# Side-chain replacements in a minibinder against LldG

The target is the L-lactate dehydrogenase complex protein LldG from Marinilabiliaceae.

Target sequence: MANKNARENILRRLRSAPSFKWSVSPGATGETDPFPTPDNLIEAFHKELTEVSGEFKQFSSIEDAIKEIVSIAKESNYDSIWCSIENLSQIISQHGIEINNSPETPLAVAGCEHLISNTGSVFASSYTGSGRQVYVSAETLIIIAFETQLVPQIKDALQNLQKSNHKPSWTGLITGPSRTADIEKTLVLGAHGPRRLIVFLISKTTSSQS

Starting binder sequence: DSEIILQLNARKLSPSDLFYIVKFALDNNAIIINSDQKPGVKIIIESKTEDIVKVRFEFTDEDGKVTYSKIYTFKKQ

Structure prediction before any mutation:
């Protein structure tokens, strides 16, 4: 019979479905609205990120993304890069750029948990190992992400976290960079995002030969 | 015993997004930290009992004016 996939989907929903213990009162709109699943999550993310003044670039390899990071640092006359991702920082320093994991370093490179396509948002957590400060204090923040980290909506990212036995101590949603006026008026450290937000998306291609 | 922090630095979000953020925060006793971004979104706990939480969603425009402010009631199931 052709019902194997339907049965497996039902069993998965029964065994692993996340549920939230709180519901919003009747009459609230939007909670149950179906969200279209676009065929191209990358195109949707790029559009929404650009609308909030973020910058986007796509690469077929991590090595090409790193070369662009080094180029940006040299063009901006930055002496160092803030990057706590061990393998990435090793490769960056092989290109002659020093690593300085300090909040005063103006160019930062960090990871994320997800990219949120419907809002152009970066969803990050303490699991990235980059620390909270990099997402809220860096002048220029480059996010390295992989195509598999794209999700259509924030609820998809939160449902993934809800399944975890150990929640991260910090989770952040960053939708677009902060304006200079917002940064200069902020009296609470870490209450703003970066002045420049750049997402480098690593996508595998199907054109490579065996 | 560490506290869970949820940092909200967002220029726009839908009400659907905000409902899921609040549900997650309440389930995990997370502290929500809002930004002062303009435009921006804030989630404000107005009142909290064991079974009922009233939450204000605020949207602020580029000039710092509140353009949307509504209270939603969340009930524990």
């Amino acid at each position: 019979m052709a019902n194997k996939n339907a049965r497996e989907n039902i069993l998965r929903r029964l065994r692993s479905a996340p549920s939230f213990k709180w519901s919003v009162s009747p009459g609230a709109t939007g909670e149950t609205d179906p969200f279209p699943t676009p065929d191209n999550l990358i195109e949707a993310f790029h559009k929404e990120l650009t609308e909030v003044s973020g910058e986007f670039k796509q690469f077929s390899s991590i090595e090409d993304a790193i070369k662009e990071i080094v180029s940006i640092a040299k063009e901006s006359n930055y002496d160092s890069i803030w990057c706590s991702i061990e393998n990435l920082s090793q490769i960056i320093s092989q290109h002659g750029i020093e690593i300085n994991n300090s909040p005063e370093t103006p160019l930062a490179v960090a990871g994320c948990e997800h990219l949120i396509s419907n809002t152009g948002s970066v969803f990050a957590s303490s699991y990235t190992g980059s620390g909270r400060q990099v997402y809220v204090s860096a002048e220029t923040l480059i996010i390295i992400a992989f195509e598999t980290q794209l999700v259509p909506q924030i609820k998809d990212a939160l449902q993934n976290l809800q399944k975890s036995n150990h929640k991260p101590s910090w989770t952040g949603l960053i939708t677009g960079p902060s304006r200079t006026a917002d940064i200069e008026k902020t009296l609470v450290l870490g209450a703003h995002g970066p002045r420049r937000l750049i997402v480098f998306l690593i996508s595998k291609t199907t054109s490579s030969q065996s | 015993d560490s506290e869970i922090i949820l940092q909200l630095n967002a220029r726009k979000l839908s009400p659907s997004d905000l409902f899921y953020i609040v549900k997650f925060a309440l389930d995990n006793n997370a502290i929500i930290i809002n930004s002062d971004q303009k435009p921006g979104v804030k989630i404000i706990i107005e009142s909290k009992t064991e079974d009922i939480v009233k939450v204000r969603f605020e949207f602020t425009d580029e000039d710092g004016k509140v353009t949307y402010s509504k209270i939603y009631t969340f009930k524990k199931q």

All structures and effects on binding described here are computed predictions, not laboratory measurements.

## Trial 1

Tyr20→Lys: predicted binding deteriorates sharply versus the baseline, here the starting design. The tyrosine, in the binder's helix, rests against target Phe20 and Lys155. With lysine, the model finds no reliable placement for the binder. Losing the aromatic surface and bringing a positive charge near Lys155 may both contribute.

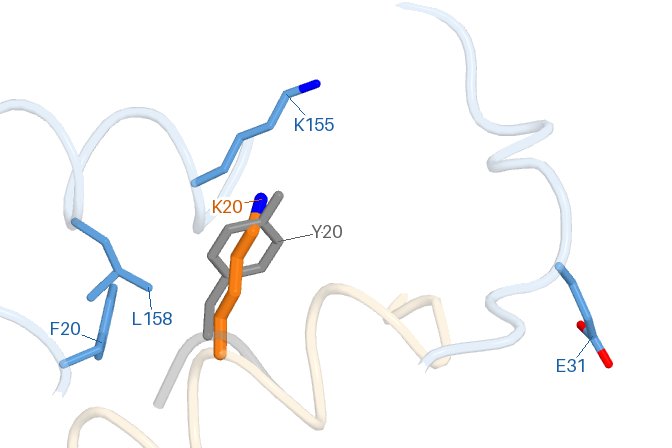
Tyr20→Lys beside target Phe20, Glu31, Lys155 and Leu158, with the old side chain gray, the new one orange and target residues blue. Here and below, any dashes link polar atoms that lie close in one sampled model; a bond that most other predictions lack is treated as absent in the text.

## Trial 2

Gln7→Ala with Asp27→Phe: a probable severe impairment of binding. Gln7, in the binder's first strand, contacts target Val136 and Trp170 and pairs its backbone with Thr171 and Leu173. Binder Asp27, in the helix, hydrogen-bonds to target Gln162 and the Lys21 backbone. Alanine offers less surface and phenylalanine cannot make those side-chain bonds, but no dependable complex emerges, and neither replacement can be singled out.

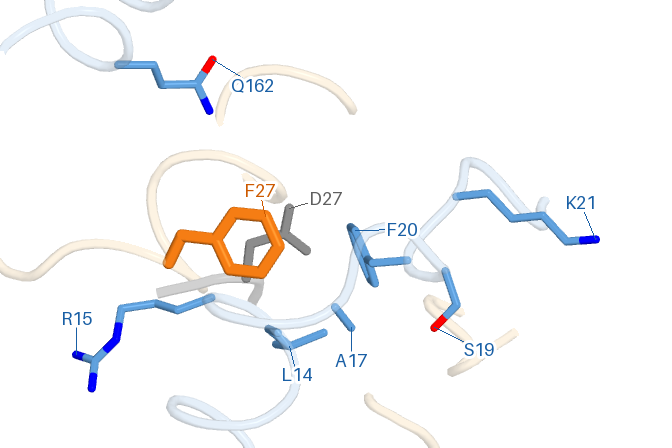
Asp27→Phe near target Phe20, Lys21 and Gln162.

## Trial 3

Predicted binding with Asn28→Phe and Lys75→Ser worsens greatly. Binder Asn28 hydrogen-bonds to target Gln162, which a phenyl ring cannot do. Lys75, in the binder's last strand, pairs with target Ser23 through its backbone, as serine could in principle. The variant's placement is too uncertain to show which replacement does the damage.

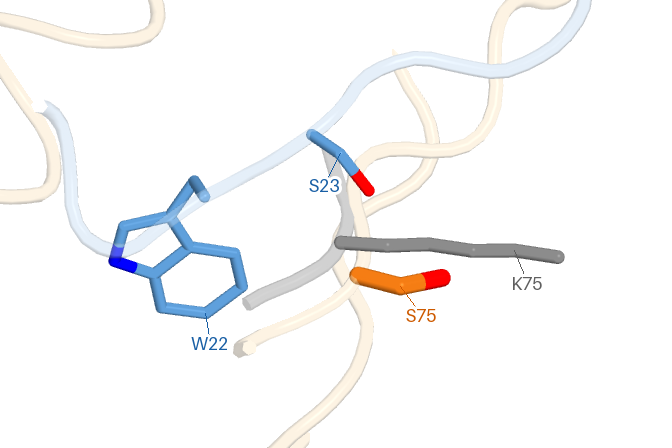
Lys75→Ser beside target Trp22 and Ser23.

## Trial 4

Within the binder, Ile5→Gly and Ala10→Val together leave predicted affinity about unchanged. Glycine keeps the backbone pairing with target Thr171 but loses the contacts with Ser169 and Trp170. Ala10 only grazes the target, and valine makes no lasting contact. Binder Ser35 and Asp36 now reach target Ala191, perhaps offsetting the losses. The starting design remains the baseline.

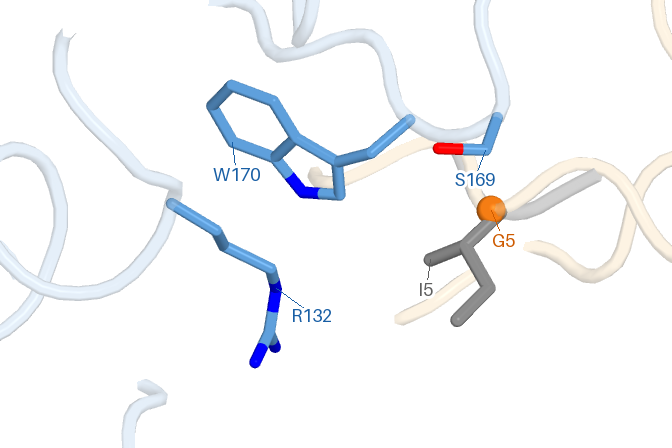
Ile5→Gly near target Arg132, Ser169 and Trp170.

## Trial 5

Leu26→Met: predicted binding deteriorates versus the baseline. Both side chains lie against target Trp22 from the binder's helix, but binder Leu13, Phe19 and Asp27 lose contacts with target Leu173, Ala28 and Phe20, respectively. Binder Ile21 gains one with target Ile154. Flexible methionine may seat the helix less well than branched leucine.

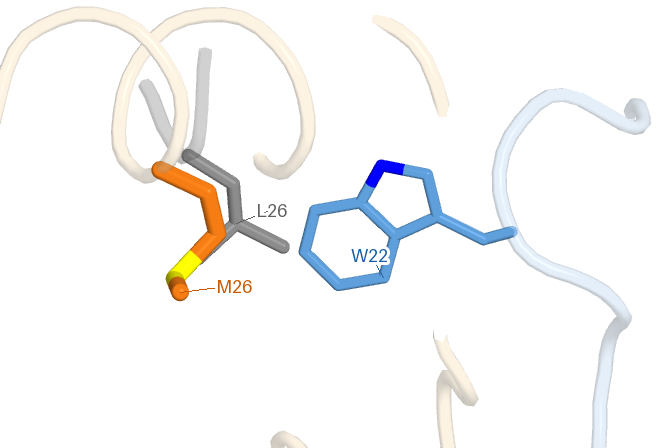
Leu26→Met beside target Trp22.

## Trial 6

Gln37→Asn: a probable improvement in binding, and the new baseline. This binder loop residue only brushes the target, around Thr175 to Asp182, before and after shortening. The larger change is a shift in pose. Binder Glu3 takes over from Ile5 in pairing with the target Ser169 backbone and gains a salt bridge to Arg132. The first strand appears to slide into a new register, meaning a new set of backbone partners, which may explain the gain.

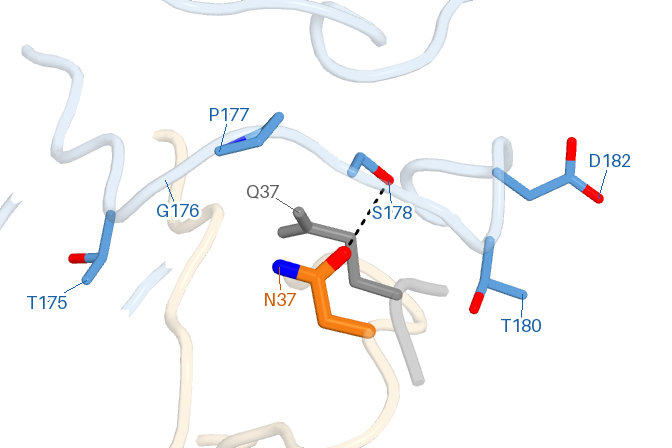
Gln37→Asn near target Thr175, Pro177, Ser178, Thr180 and Asp182.

## Trial 7

Predicted binding with Asp27→Glu and Tyr72→Arg worsens greatly. The longer glutamate still touches target Lys21 but loses aspartate's hydrogen bonds and its contact with Phe20. Tyr72, in the binder's last strand, has no persistent contact in this baseline, and arginine merely skims target Thr29. The first strand also slips back to its original register. The two replacements' shares are unknown.

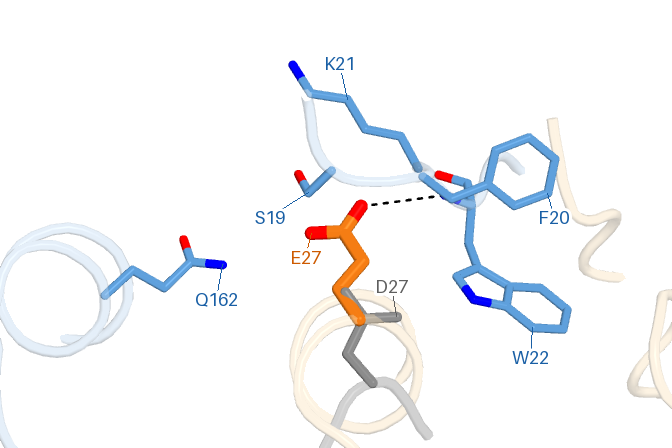
Asp27→Glu near target Phe20, Lys21, Trp22 and Gln162.

## Trial 8

Within the binder, Phe24→Tyr and Ile71→Val together greatly decrease predicted affinity. Phe24, in the helix, nestles among target Phe20, Leu158, Leu161 and Gln162. With tyrosine the pose shifts, and binder positions 20, 23 and 24 all lose target Phe20. A hydroxyl may suit this largely nonpolar patch poorly. Position 71 makes no stable target contact in either form, but an effect through the binder's fold cannot be excluded.

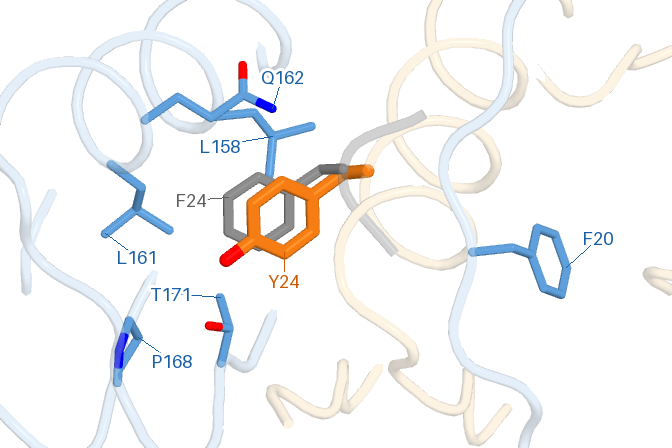
Phe24→Tyr among target Phe20, Leu158, Leu161 and Gln162.

## Trial 9

Val53→Ala: predicted binding improves over the baseline, and the replacement is kept. Valine, in the binder's fourth strand, presses on target Trp22, whereas alanine hardly reaches it. The pose shifts: binder Leu6 and Pro15 gain target Leu173 and Arg13, and binder Phe19 replaces Tyr20, Lys23 and Phe24 against target Phe20. The smaller side chain may give the complex room to settle.

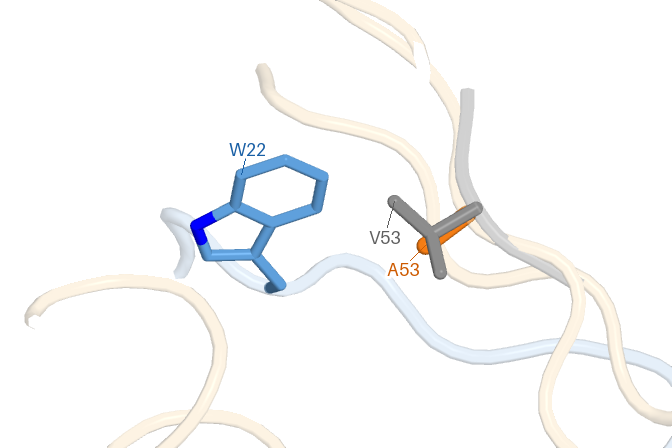
Val53→Ala beside target Trp22, with the old binder laid onto the new pose.

## Trial 10

Gln7→Lys: probably a wash for binding, so the baseline stands. Binder Gln7 now pairs with target Leu173 and Thr175 and hydrogen-bonds to the Gly176 backbone. Lysine preserves these interactions and reaches Pro177 and Ser178, while the shifted pose trades contacts elsewhere. Either long hydrogen-bond donor seems to suit this stretch of target backbone.

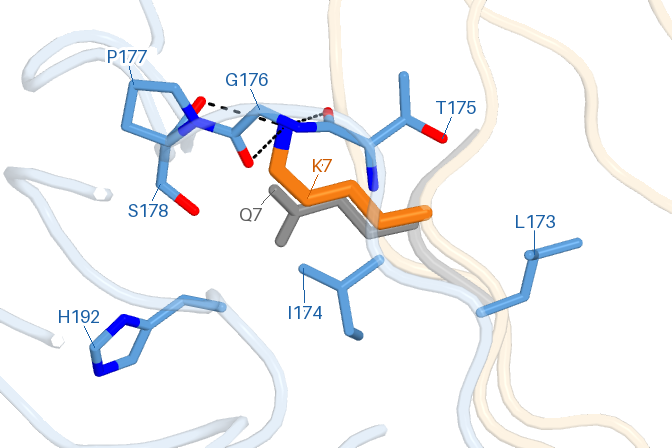
Gln7→Lys along target Leu173 to Ser178.

## Trial 11

Predicted binding with Arg11→Lys worsens. The arginine, in a binder loop, lightly touches target Ala6, Glu51 and Val52, while lysine holds no consistent contact. Binder Lys12 gains a salt bridge to target Glu51, but binder Asp27 and Phe59 lose target Trp22 and Ile10. Positive charge alone is apparently insufficient, so arginine's reach or shape may matter.

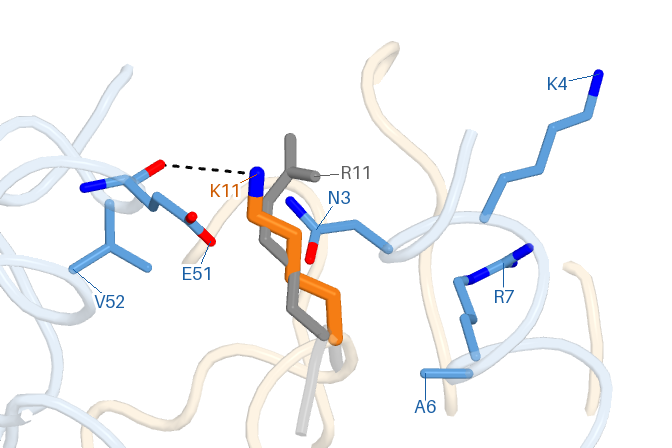
Arg11→Lys near target Ala6, Glu51 and Val52.

## Trial 12

Within the binder, the Tyr20→Phe change greatly decreases predicted affinity. Tyrosine lies against target Pro26 and Lys155; phenylalanine keeps Lys155 but exchanges Pro26 for target Phe20. The first strand reverts to its original register, losing the salt bridge from binder Glu3 to target Arg132. Since lysine also fares poorly here, both ring and hydroxyl may matter, although the contacts show no hydrogen bond from that hydroxyl.

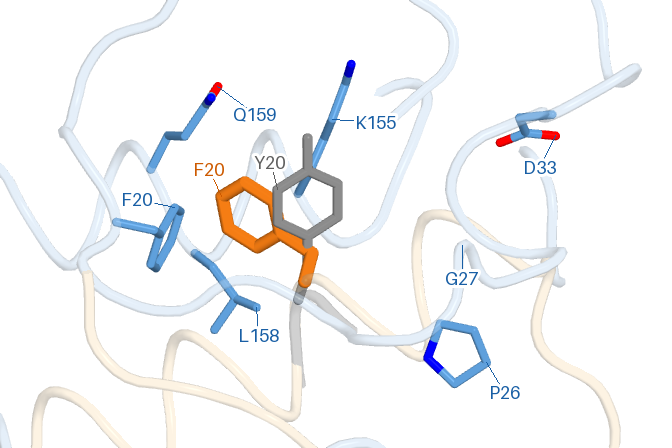
Binder Tyr20→Phe near target Phe20, Pro26 and Lys155.

## Trial 13

Lys70→Glu: predicted binding deteriorates sharply versus the baseline. Neither side chain, in the binder's last strand, keeps in touch with the target, yet the pose shifts and the first strand again takes its original register. Local contacts do not explain why this charge reversal matters so much.

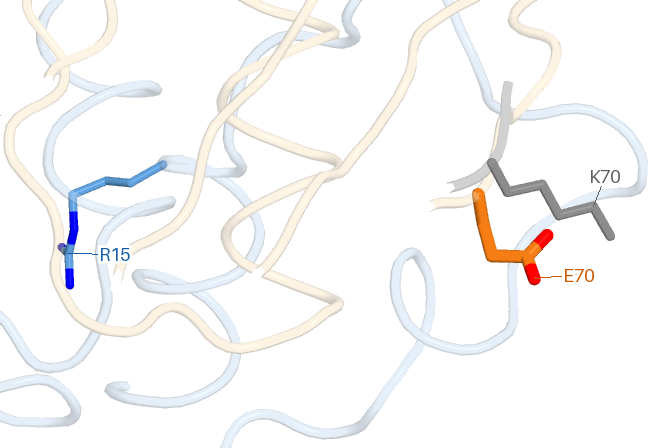
Lys70→Glu with target Arg15.

## Trial 14

Arg11→Val: a probable severe impairment of binding. Valine meets target Thr175 instead of the Glu51 region, and the binder's first strand falls back to its original pairing. As with lysine, the loss of arginine's long, broad side chain may leave this loop less well positioned.

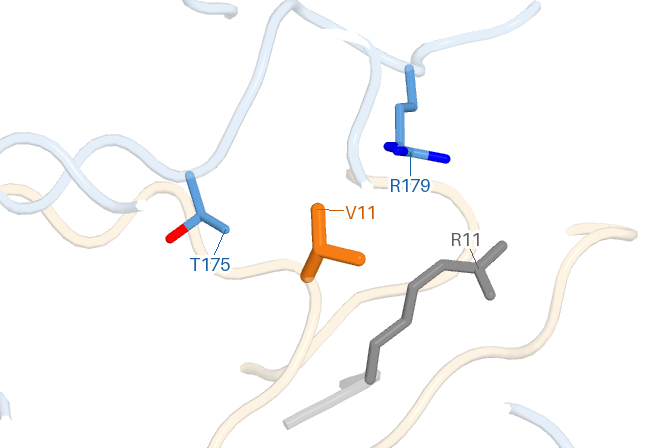
Arg11→Val near target Thr175 and Arg179, with the old binder laid onto the new pose.

## Trial 15

Predicted binding with Asn37→Asp and Gln77→Asn improves, and both enter the baseline. Binder Asn37 hydrogen-bonds to the target Thr175 backbone; aspartate instead engages Arg179 through a salt bridge and a hydrogen bond to its backbone. The backbones of binder Leu8 and Pro39 also bond to that arginine.

At the binder's C-terminus, Gln77 bonds to target Ser23 through its backbone. The shorter asparagine also bonds to Ser23, adds hydrogen bonds to the Phe20 and Lys21 backbones, and fits against Trp22. Either site, or both, could supply the gain.

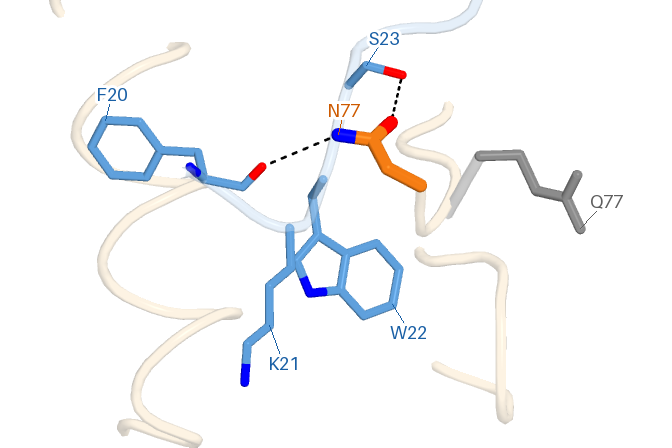
Gln77→Asn beside target Phe20, Lys21, Trp22 and Ser23.

## Trial 16

Within the binder, Arg11→Ala and Asp37→Asn together decrease predicted affinity, so neither is kept. In this baseline Arg11 forms a salt bridge with target Glu48 and rests on Glu51, though it lies near the like-charged Lys47. Alanine only grazes target Ala6. Neutral Asn37 gives up the salt bridge to target Arg179. Binder Lys12 gains a bridge to target Glu51, apparently too little to compensate, and the two replacements' effects cannot be separated.

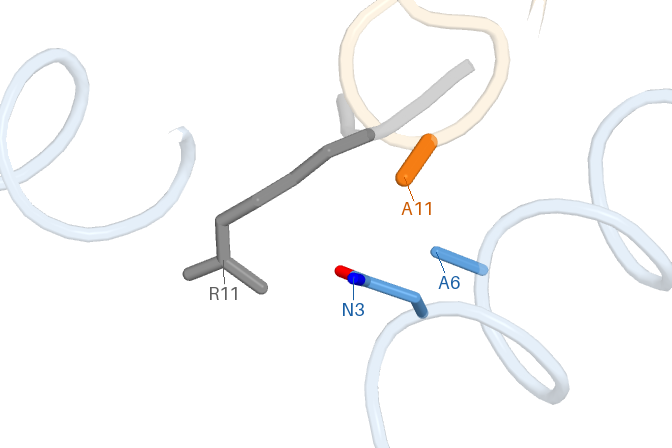
Arg11→Ala near target Asn3 and Ala6.

## The final design and the target's preferences

The best design comes from trial 15 and carries Gln37→Asp (by way of asparagine), Val53→Ala and Gln77→Asn. It is predicted to bind far better than the starting design, and its interface is modelled with confidence.

Final binder sequence: DSEIILQLNARKLSPSDLFYIVKFALDNNAIIINSDDKPGVKIIIESKTEDIAKVRFEFTDEDGKVTYSKIYTFKKN

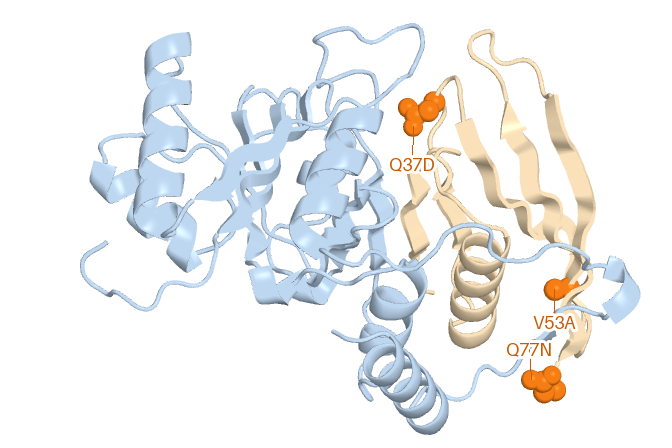
The final complex, with the target pale blue, the binder pale orange and side chains that differ from the start as orange spheres.

The predictions favor backbone pairing at both ends of the binder. Binder Glu3, Ile5 and Gln7 run along target Ser169 to Thr175, with Glu3 bridging to Arg132 and either glutamine or lysine serving at position 7. Binder Thr73, Lys75 and Asn77 pair with target Ser25, Ser23 and Lys21.

Between these strands, the favored binder helix keeps Tyr20 against target Phe20 and Lys155, Phe24 against Leu158 and Leu161, and Leu26 against Trp22. A small side chain is preferred at nearby binder position 53. Short polar residues at binder positions 27 and 28 reach target Lys21 and Gln162, and in the loops, binder Arg11 and Asp37 complement target Glu48 and Arg179. The evidence for positions 24, 27, 28 and 77, and for the charge at 37, comes from paired replacements and is less certain.

The predictions disfavor replacing binder Tyr20 or Arg11, even with close chemical relatives, and also count against methionine at position 26 and glutamate at position 70. Several of the largest predicted losses accompany a return to the first strand's original register, so even a distant replacement should be checked for its effect on that pairing.